The target is a DUF7253 domain-containing protein from unclassified Caudoviricetes.

Target sequence: MGRFSGNIGFVETVEMSPGVFIPKVTERRCHGDIIARKVRLDSNGDSTNKDLTLSNDISIVADKFSKEHLGYMRYVVLHGLKWEIVSAVVEYPRIRLTLGGLYNG

Starting binder: NDKEEILAFELFLANQGMNYAKSHGFDPKDIRELQRLLRAAQKADDPREVERLLDRFFKKLRKAIARQEAKKKQ

All structures and binding changes here are computed predictions, not measurements.

## Design 1: F9S and F58A

The starting binder is the first reference. Its F9, on helix 1, touches target I34, S55, I58, L78 and L99, while its F58, on helix 3, touches target H79 and W83. Is F9S with F58A likely to gain or lose affinity?

It is predicted to lose a great deal. No reliable complex emerges, plausibly because two small side chains cannot replace the rings' hydrophobic surface.

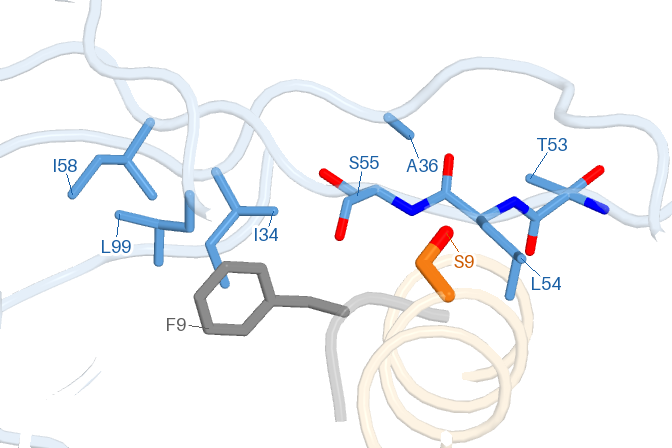
F9S overlaid on the reference pose near target I34, I58 and L99, with the old side chain gray, the new one orange and target residues blue. Dashes in these pictures mark polar contacts in a single prediction; a bond that most other predictions lack is treated as absent in the text.

## Design 2: Q16L and R62Q

Binder Q16 rests on target G100 and G101. Binder R62 hydrogen-bonds to the target's H79 backbone and touches G80 and L81. Will Q16L with R62Q bind worse?

Yes, worse, by prediction. L16 adds target W83, and Q62 bonds to the target's H79 and G80 backbones. However, binder F12 and I65 lose target L99 and L81 respectively, which may outweigh those gains.

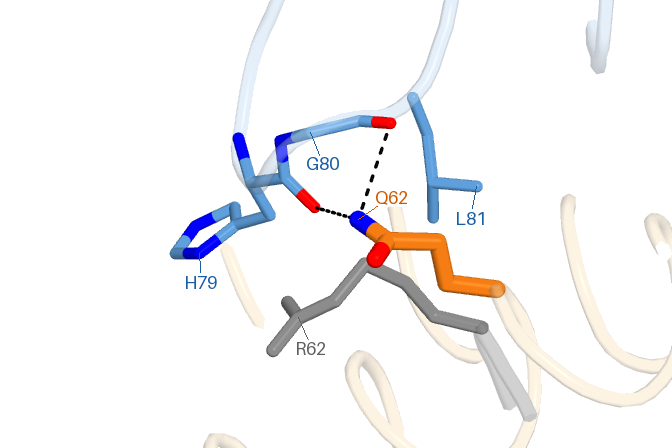
R62Q beside target H79, G80 and L81.

## Design 3: F9W and L13Y

Binder F9 covers the hydrophobic patch around target I34 and L99, and binder L13 meets target L78 and W83. Would ordering F9W with L13Y give you a better binder?

No, it is expected to be far worse. The binder cannot be placed with confidence, perhaps because two enlarged residues one helical turn apart crowd the interface.

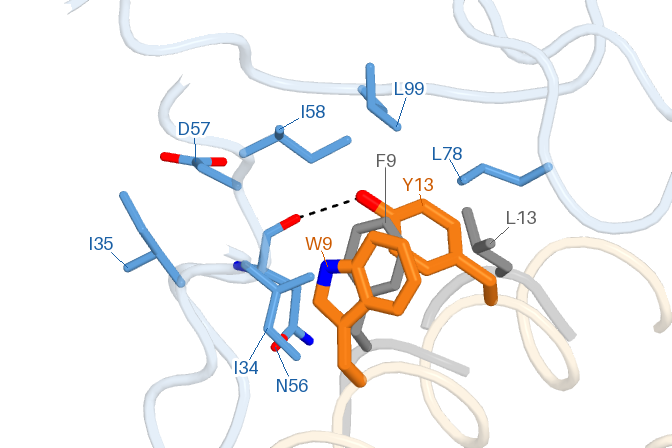
F9W and L13Y with target I34, N56, L78 and L99.

## Design 4: D2E and Y20L

Binder D2 hydrogen-bonds to the target's M1 backbone and touches G2. Binder Y20 touches target L102 and bonds to N104. True or false: D2E with Y20L strengthens binding?

False; predicted binding gets weaker. E2 touches target M1 and L20 keeps target L102, but both hydrogen bonds disappear, a plausible cost of lengthening the acid and removing the tyrosine.

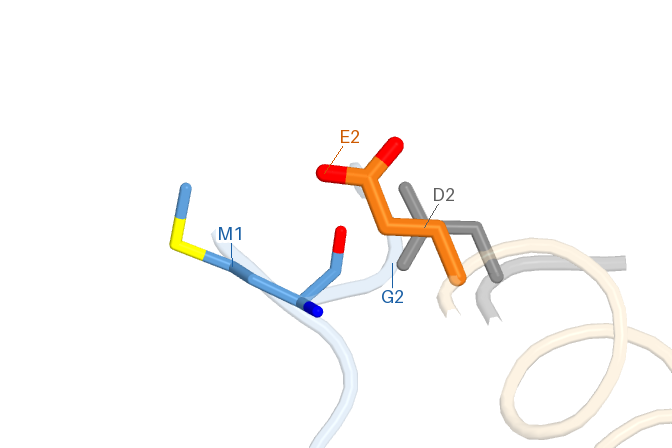
D2E beside target M1 and G2.

## Design 5: L11E and L13Y

Binder L11 has no consistent target contact, whereas L13 lies against target L78 and W83. Following L11E and L13Y, how does the binder compare with the reference?

It is modelled to bind far worse. E11 finds no steady partner. Y13 keeps the old contacts, bonds to the target's N56 backbone and reaches L99, which binder F9 and F12 both lose. The tyrosine may gain its contacts by displacing its neighbours.

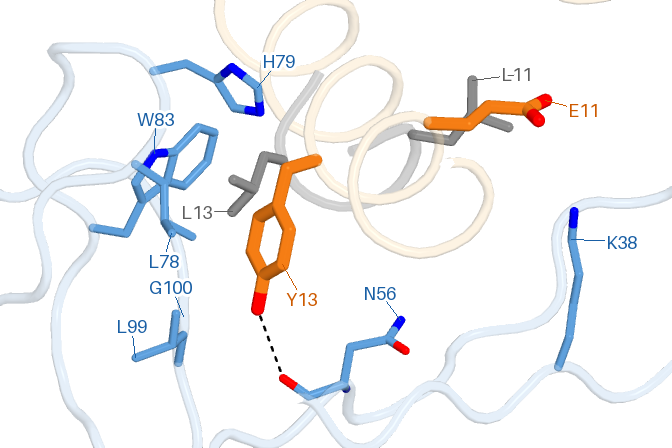
L13Y and L11E with target N56, L78, W83 and L99.

## Design 6: F9L and Q42E

Binder F9 touches target I34, S55, I58, L78 and L99, while Q42, on helix 2, has no lasting contact. Is F9L with Q42E a neutral change?

No, it is predicted to be beneficial, and both mutations enter the new reference. L9 touches only target I34 and S55, and E42 stays out of contact. The contacts do not explain the gain; leucine may fit more comfortably, or the added charge may help indirectly.

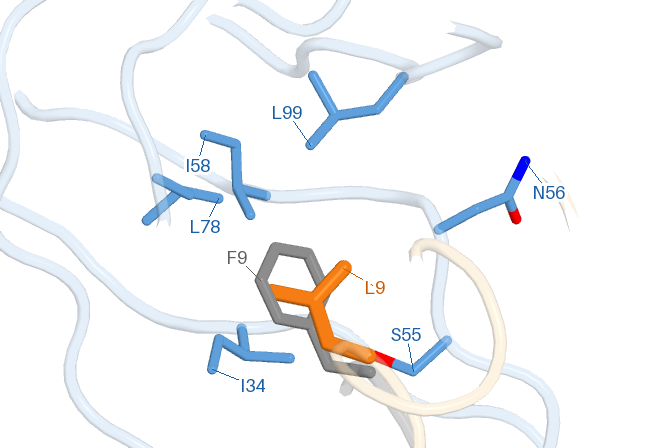
F9L among target I34, S55, I58, L78 and L99.

## Design 7: L9G and L61F

Binder L9 now meets target I34 and S55, and binder L61 meets target L81. Is affinity likely to rise or fall with L9G and L61F?

It is predicted to fall sharply. F61 adds target L102, but G9 only grazes target N56. Glycine offers no side chain and tends to loosen helices, for which the added ring may not compensate.

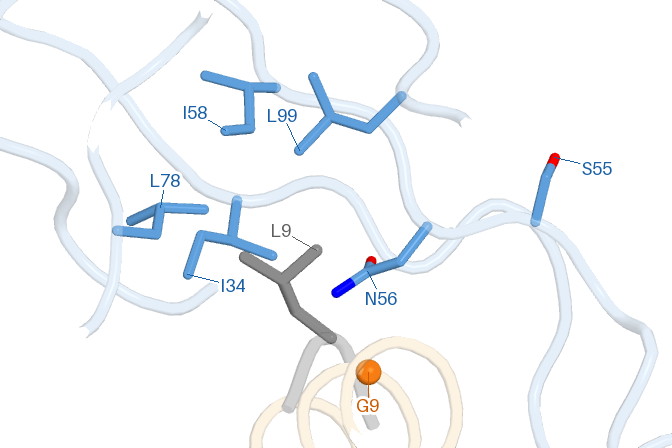
L9G near target I34, S55 and N56.

## Design 8: L9I and F58S

Binder L9 sits against target I34 and S55, and binder F58 against target H79 and W83. Is L9I with F58S going to bind worse?

Yes, far worse in the prediction, with no dependable placement. Losing F58, as in design 1, is a suspect, though isoleucine's branching near the backbone could also fit poorly.

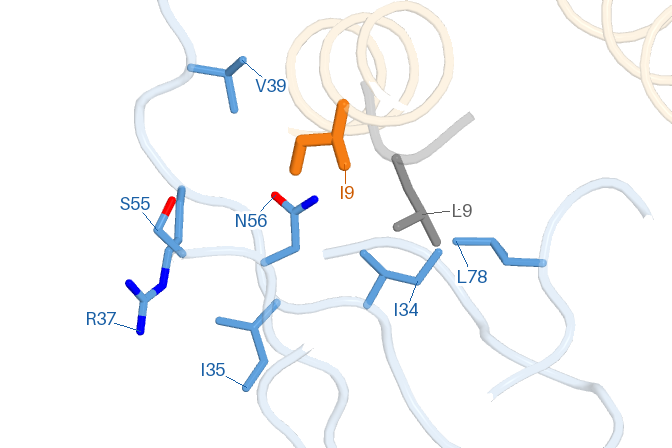
L9I near target I34, S55 and L78.

## Design 9: E5D and R62F

Binder E5 touches target M1 and A36 and bonds to the G2 backbone. Binder R62 holds the target's H79–L81 loop. Would ordering E5D with R62F improve on the reference?

No, expect a far worse binder. It docks differently: D5 has no stable contact, and F62 lies on target A62, D63, K64, K67 and Y92. Losing backbone hydrogen bonds at two separate sites may release the original arrangement.

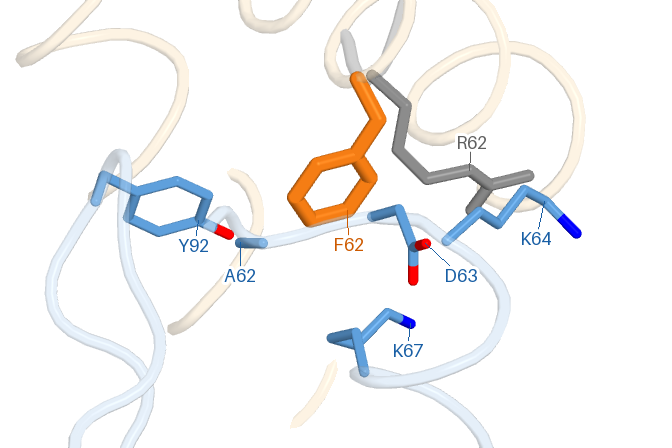
R62F near target A62, D63, K64, K67 and Y92, with the old binder overlaid on the new pose.

## Design 10: F12Q and R62I

Binder F12 covers target N56, L99 and G100, while binder R62 bonds to the target's H79 backbone. True or false: F12Q with R62I tightens binding?

False; computed binding weakens. Q12 touches only target S55 and N56, and I62 keeps target G80 and L81 without the hydrogen bond. Both lost packing and lost bonding could contribute.

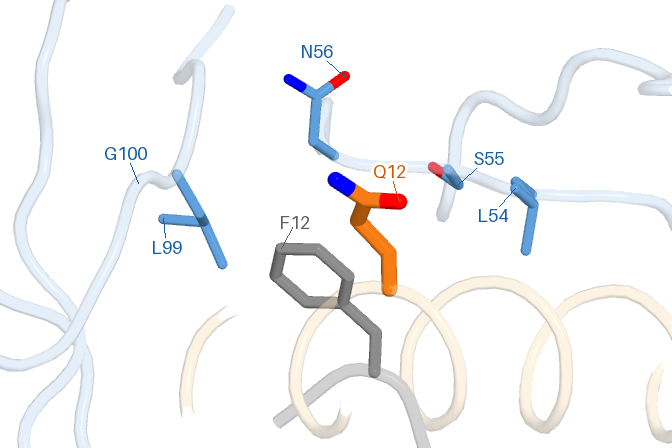
F12Q with target S55, N56, L99 and G100.

## Design 11: L13F and F58N

Binder L13 and F58 both touch target W83, along with target L78 and H79 respectively. After L13F and F58N, how does binding compare with the reference?

It is predicted to be much weaker, and the binder's position is uncertain. Every design so far that enlarges L13 or replaces F58 fares badly, so either mutation could be responsible.

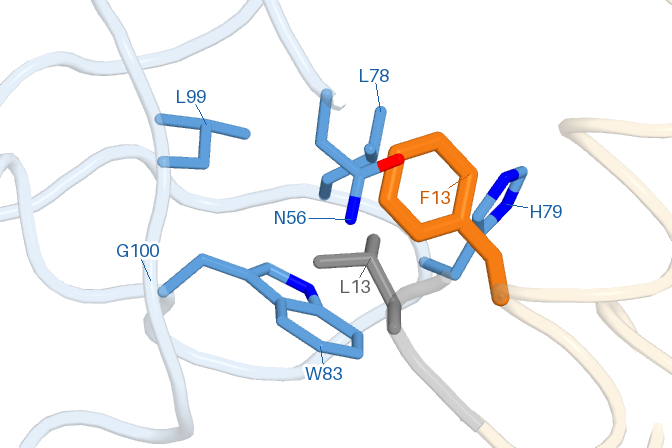
L13F near target L78, H79 and W83.

## Design 12: E5F and E10W

Binder E5 contacts target M1, G2 and A36, and binder E10 hydrogen-bonds to target H79. Is E5F with E10W neutral for binding?

Yes, about neutral as modelled, so the reference stays. F5 lies against target M1, G2 and A36, and W10 against target L78 and H79. New packing may offset the lost hydrogen bonds, including that from binder D2 to target M1.

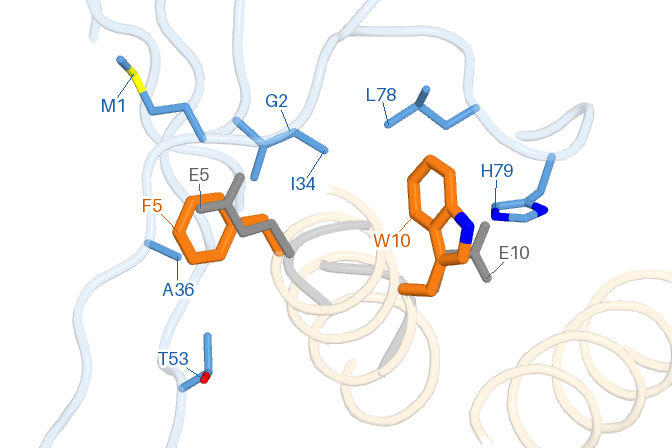
E5F and E10W with target M1, G2, A36, L78 and H79.

## Design 13: F12L and G17I

Binder F12 rests on target N56, L99 and G100, and binder G17 just brushes target W83 and L102. Is F12L with G17I likely to gain or lose affinity?

A large loss is predicted, with no trustworthy complex. Leucine may cover too little of the ring's site, while isoleucine may obstruct a close approach that glycine allows.

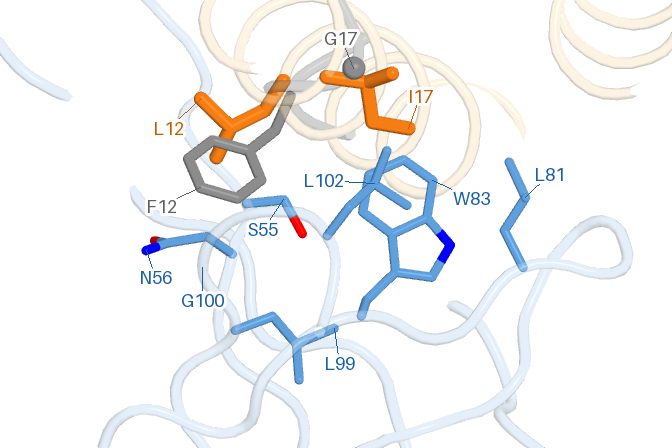
F12L and G17I overlaid on the reference pose, near target N56, W83, L99 and L102.

## Design 14: L9F and G17D

Binder L9 contacts target I34 and S55, and binder G17 skims target W83 and L102. Will L9F with G17D bind worse?

Yes, predicted binding is far worse, and no clear pose forms. The starting binder docks with F9, so suspicion falls on placing a charged aspartate beside hydrophobic target residues.

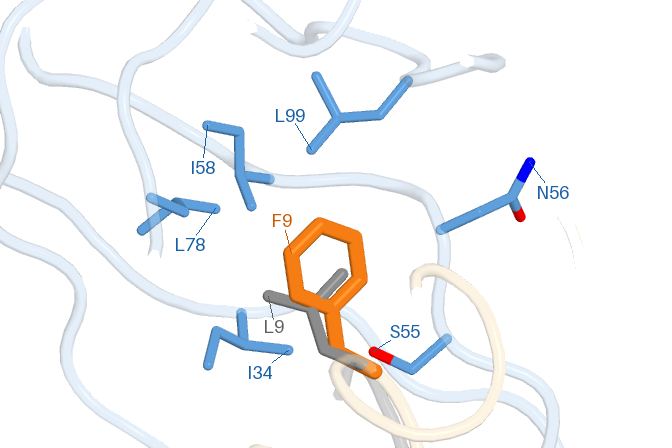
L9F overlaid on the reference pose, near target I34, I58, L78 and L99.

## Design 15: L9F and Q16M

Binder L9 meets target I34 and S55, and binder Q16 lies across target G100 and G101. Would ordering L9F with Q16M get you a better binder?

No, a worse one is predicted. F9 regains target I58, L78 and L99, but M16 keeps only target G101, and binder F12 loses target L99 and G100. As design 6 suggests, more contacts at position 9 need not mean a better fit.

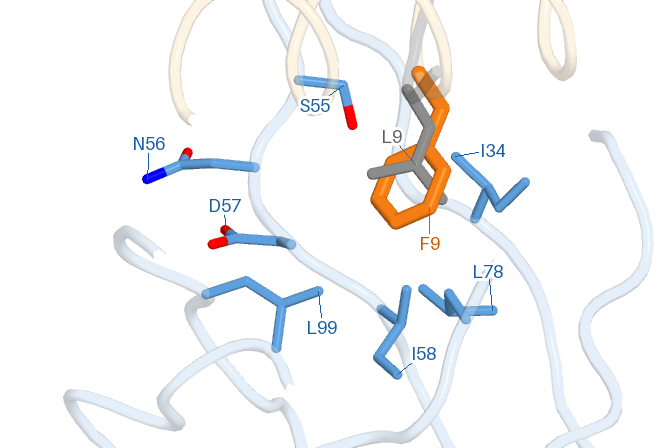
L9F among target I34, I58, L78 and L99.

## Design 16: E5F and E10S

Binder E5 engages target M1, G2 and A36, and binder E10 bonds to target H79. True or false: E5F with E10S strengthens binding?

False; predicted binding is essentially unchanged, and neither mutation is kept. F5 adds target I34 and S10 still bonds to target H79, but binder D2 lets go of target M1. Gains and losses may cancel.

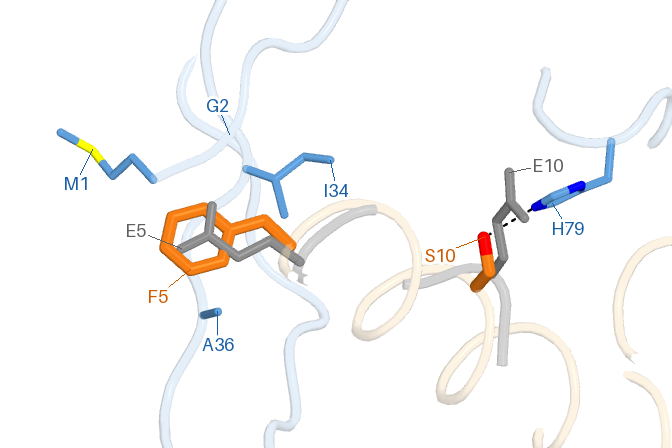
E5F and E10S with target M1, I34, A36 and H79.

## Design 17: I6T and E10M

Binder I6 touches target I34, and binder E10 both touches and bonds to target H79. Following I6T and E10M, how does the binder compare with the reference?

It is predicted to bind better and becomes the reference. T6 only grazes target G2 and I34, M10 rests on target H79, and binder E5 gains target I34. Methionine may cover the histidine without the cost of burying a charge, though either mutation could supply the gain.

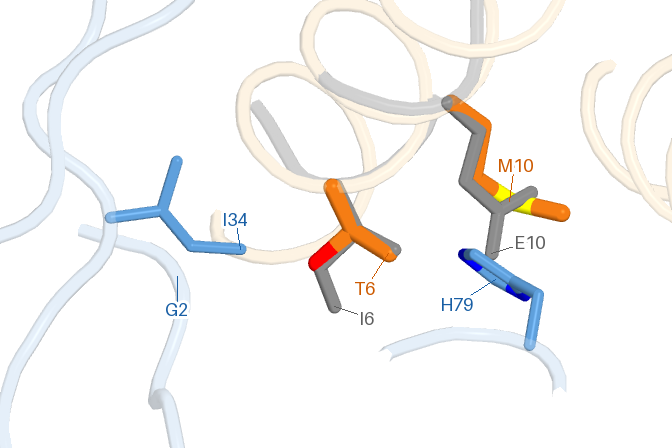
E10M and I6T with target G2, I34 and H79.

## Design 18: E5M and A8P

Binder E5 now touches target M1, I34 and A36, while binder A8 lightly contacts target L54 and S55. Is E5M with A8P a neutral change?

No, it is computed to be detrimental. M5 keeps only target A36, P8 brushes target R37 and S55, and binder D2 loses its contacts. Proline may distort the start of helix 1.

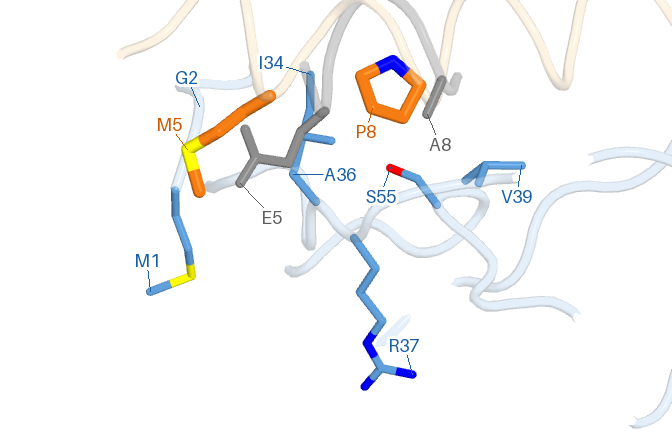
E5M and A8P near target M1, A36, R37 and S55.

## Design 19: L9R and F12S

Binder L9 touches target I34, and binder F12 spans target S55, N56, L99 and G100. Is L9R with F12S likely to raise or lower affinity?

It is predicted to lower it greatly. The binder shifts, with R9 on target I34 and A36 and S12 bonded to target N56. Charged and small polar side chains probably replace the hydrophobic pair poorly.

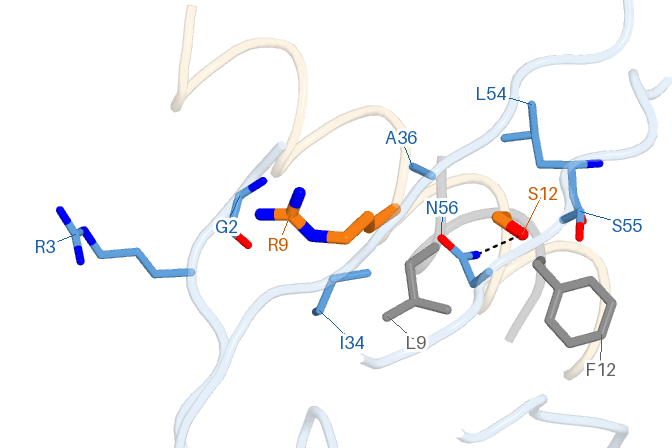
L9R and F12S near target I34, A36, S55 and N56.

## What the predictions favor

The best overall is design 17, which carries I6T, F9L, E10M and Q42E: NDKEETLALMLFLANQGMNYAKSHGFDPKDIRELQRLLRAAEKADDPREVERLLDRFFKKLRKAIARQEAKKKQ

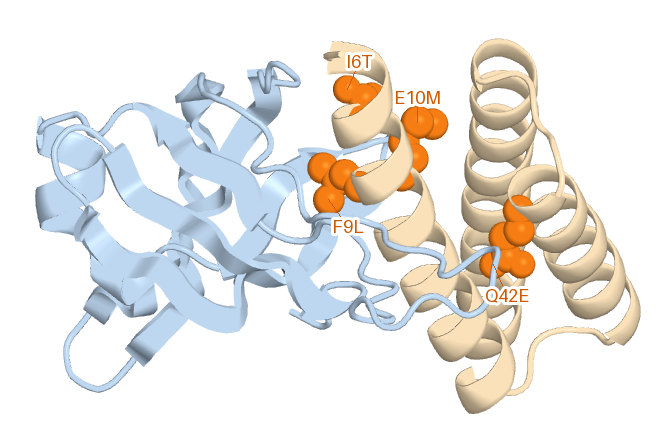
The final complex, with the target pale blue, the binder pale orange and side chains that differ from the start as orange spheres.

Because mutations come in pairs, preferences at single positions are inferences. On binder helix 1, the predictions favor hydrophobic side chains of matched size: L9 against target I34, F12 across target N56, L99 and G100, and L13 against target L78 and W83. Around these, they favor keeping binder D2 at target M1, Q16 over target G100 and G101, and Y20 at target L102. Binder positions 5 and 10 are more tolerant, with glutamate and methionine in the best design.

On helix 3, they favor aromatic F58 against target H79 and W83, L61 against target L81, and R62 bonding to the target's H79 backbone.

In the binder, the predictions argue against glycine, serine, arginine or tryptophan at 9, aromatic rings at 13, losing the rings at 12 or 58, bulk or charge at 17, and proline at 8.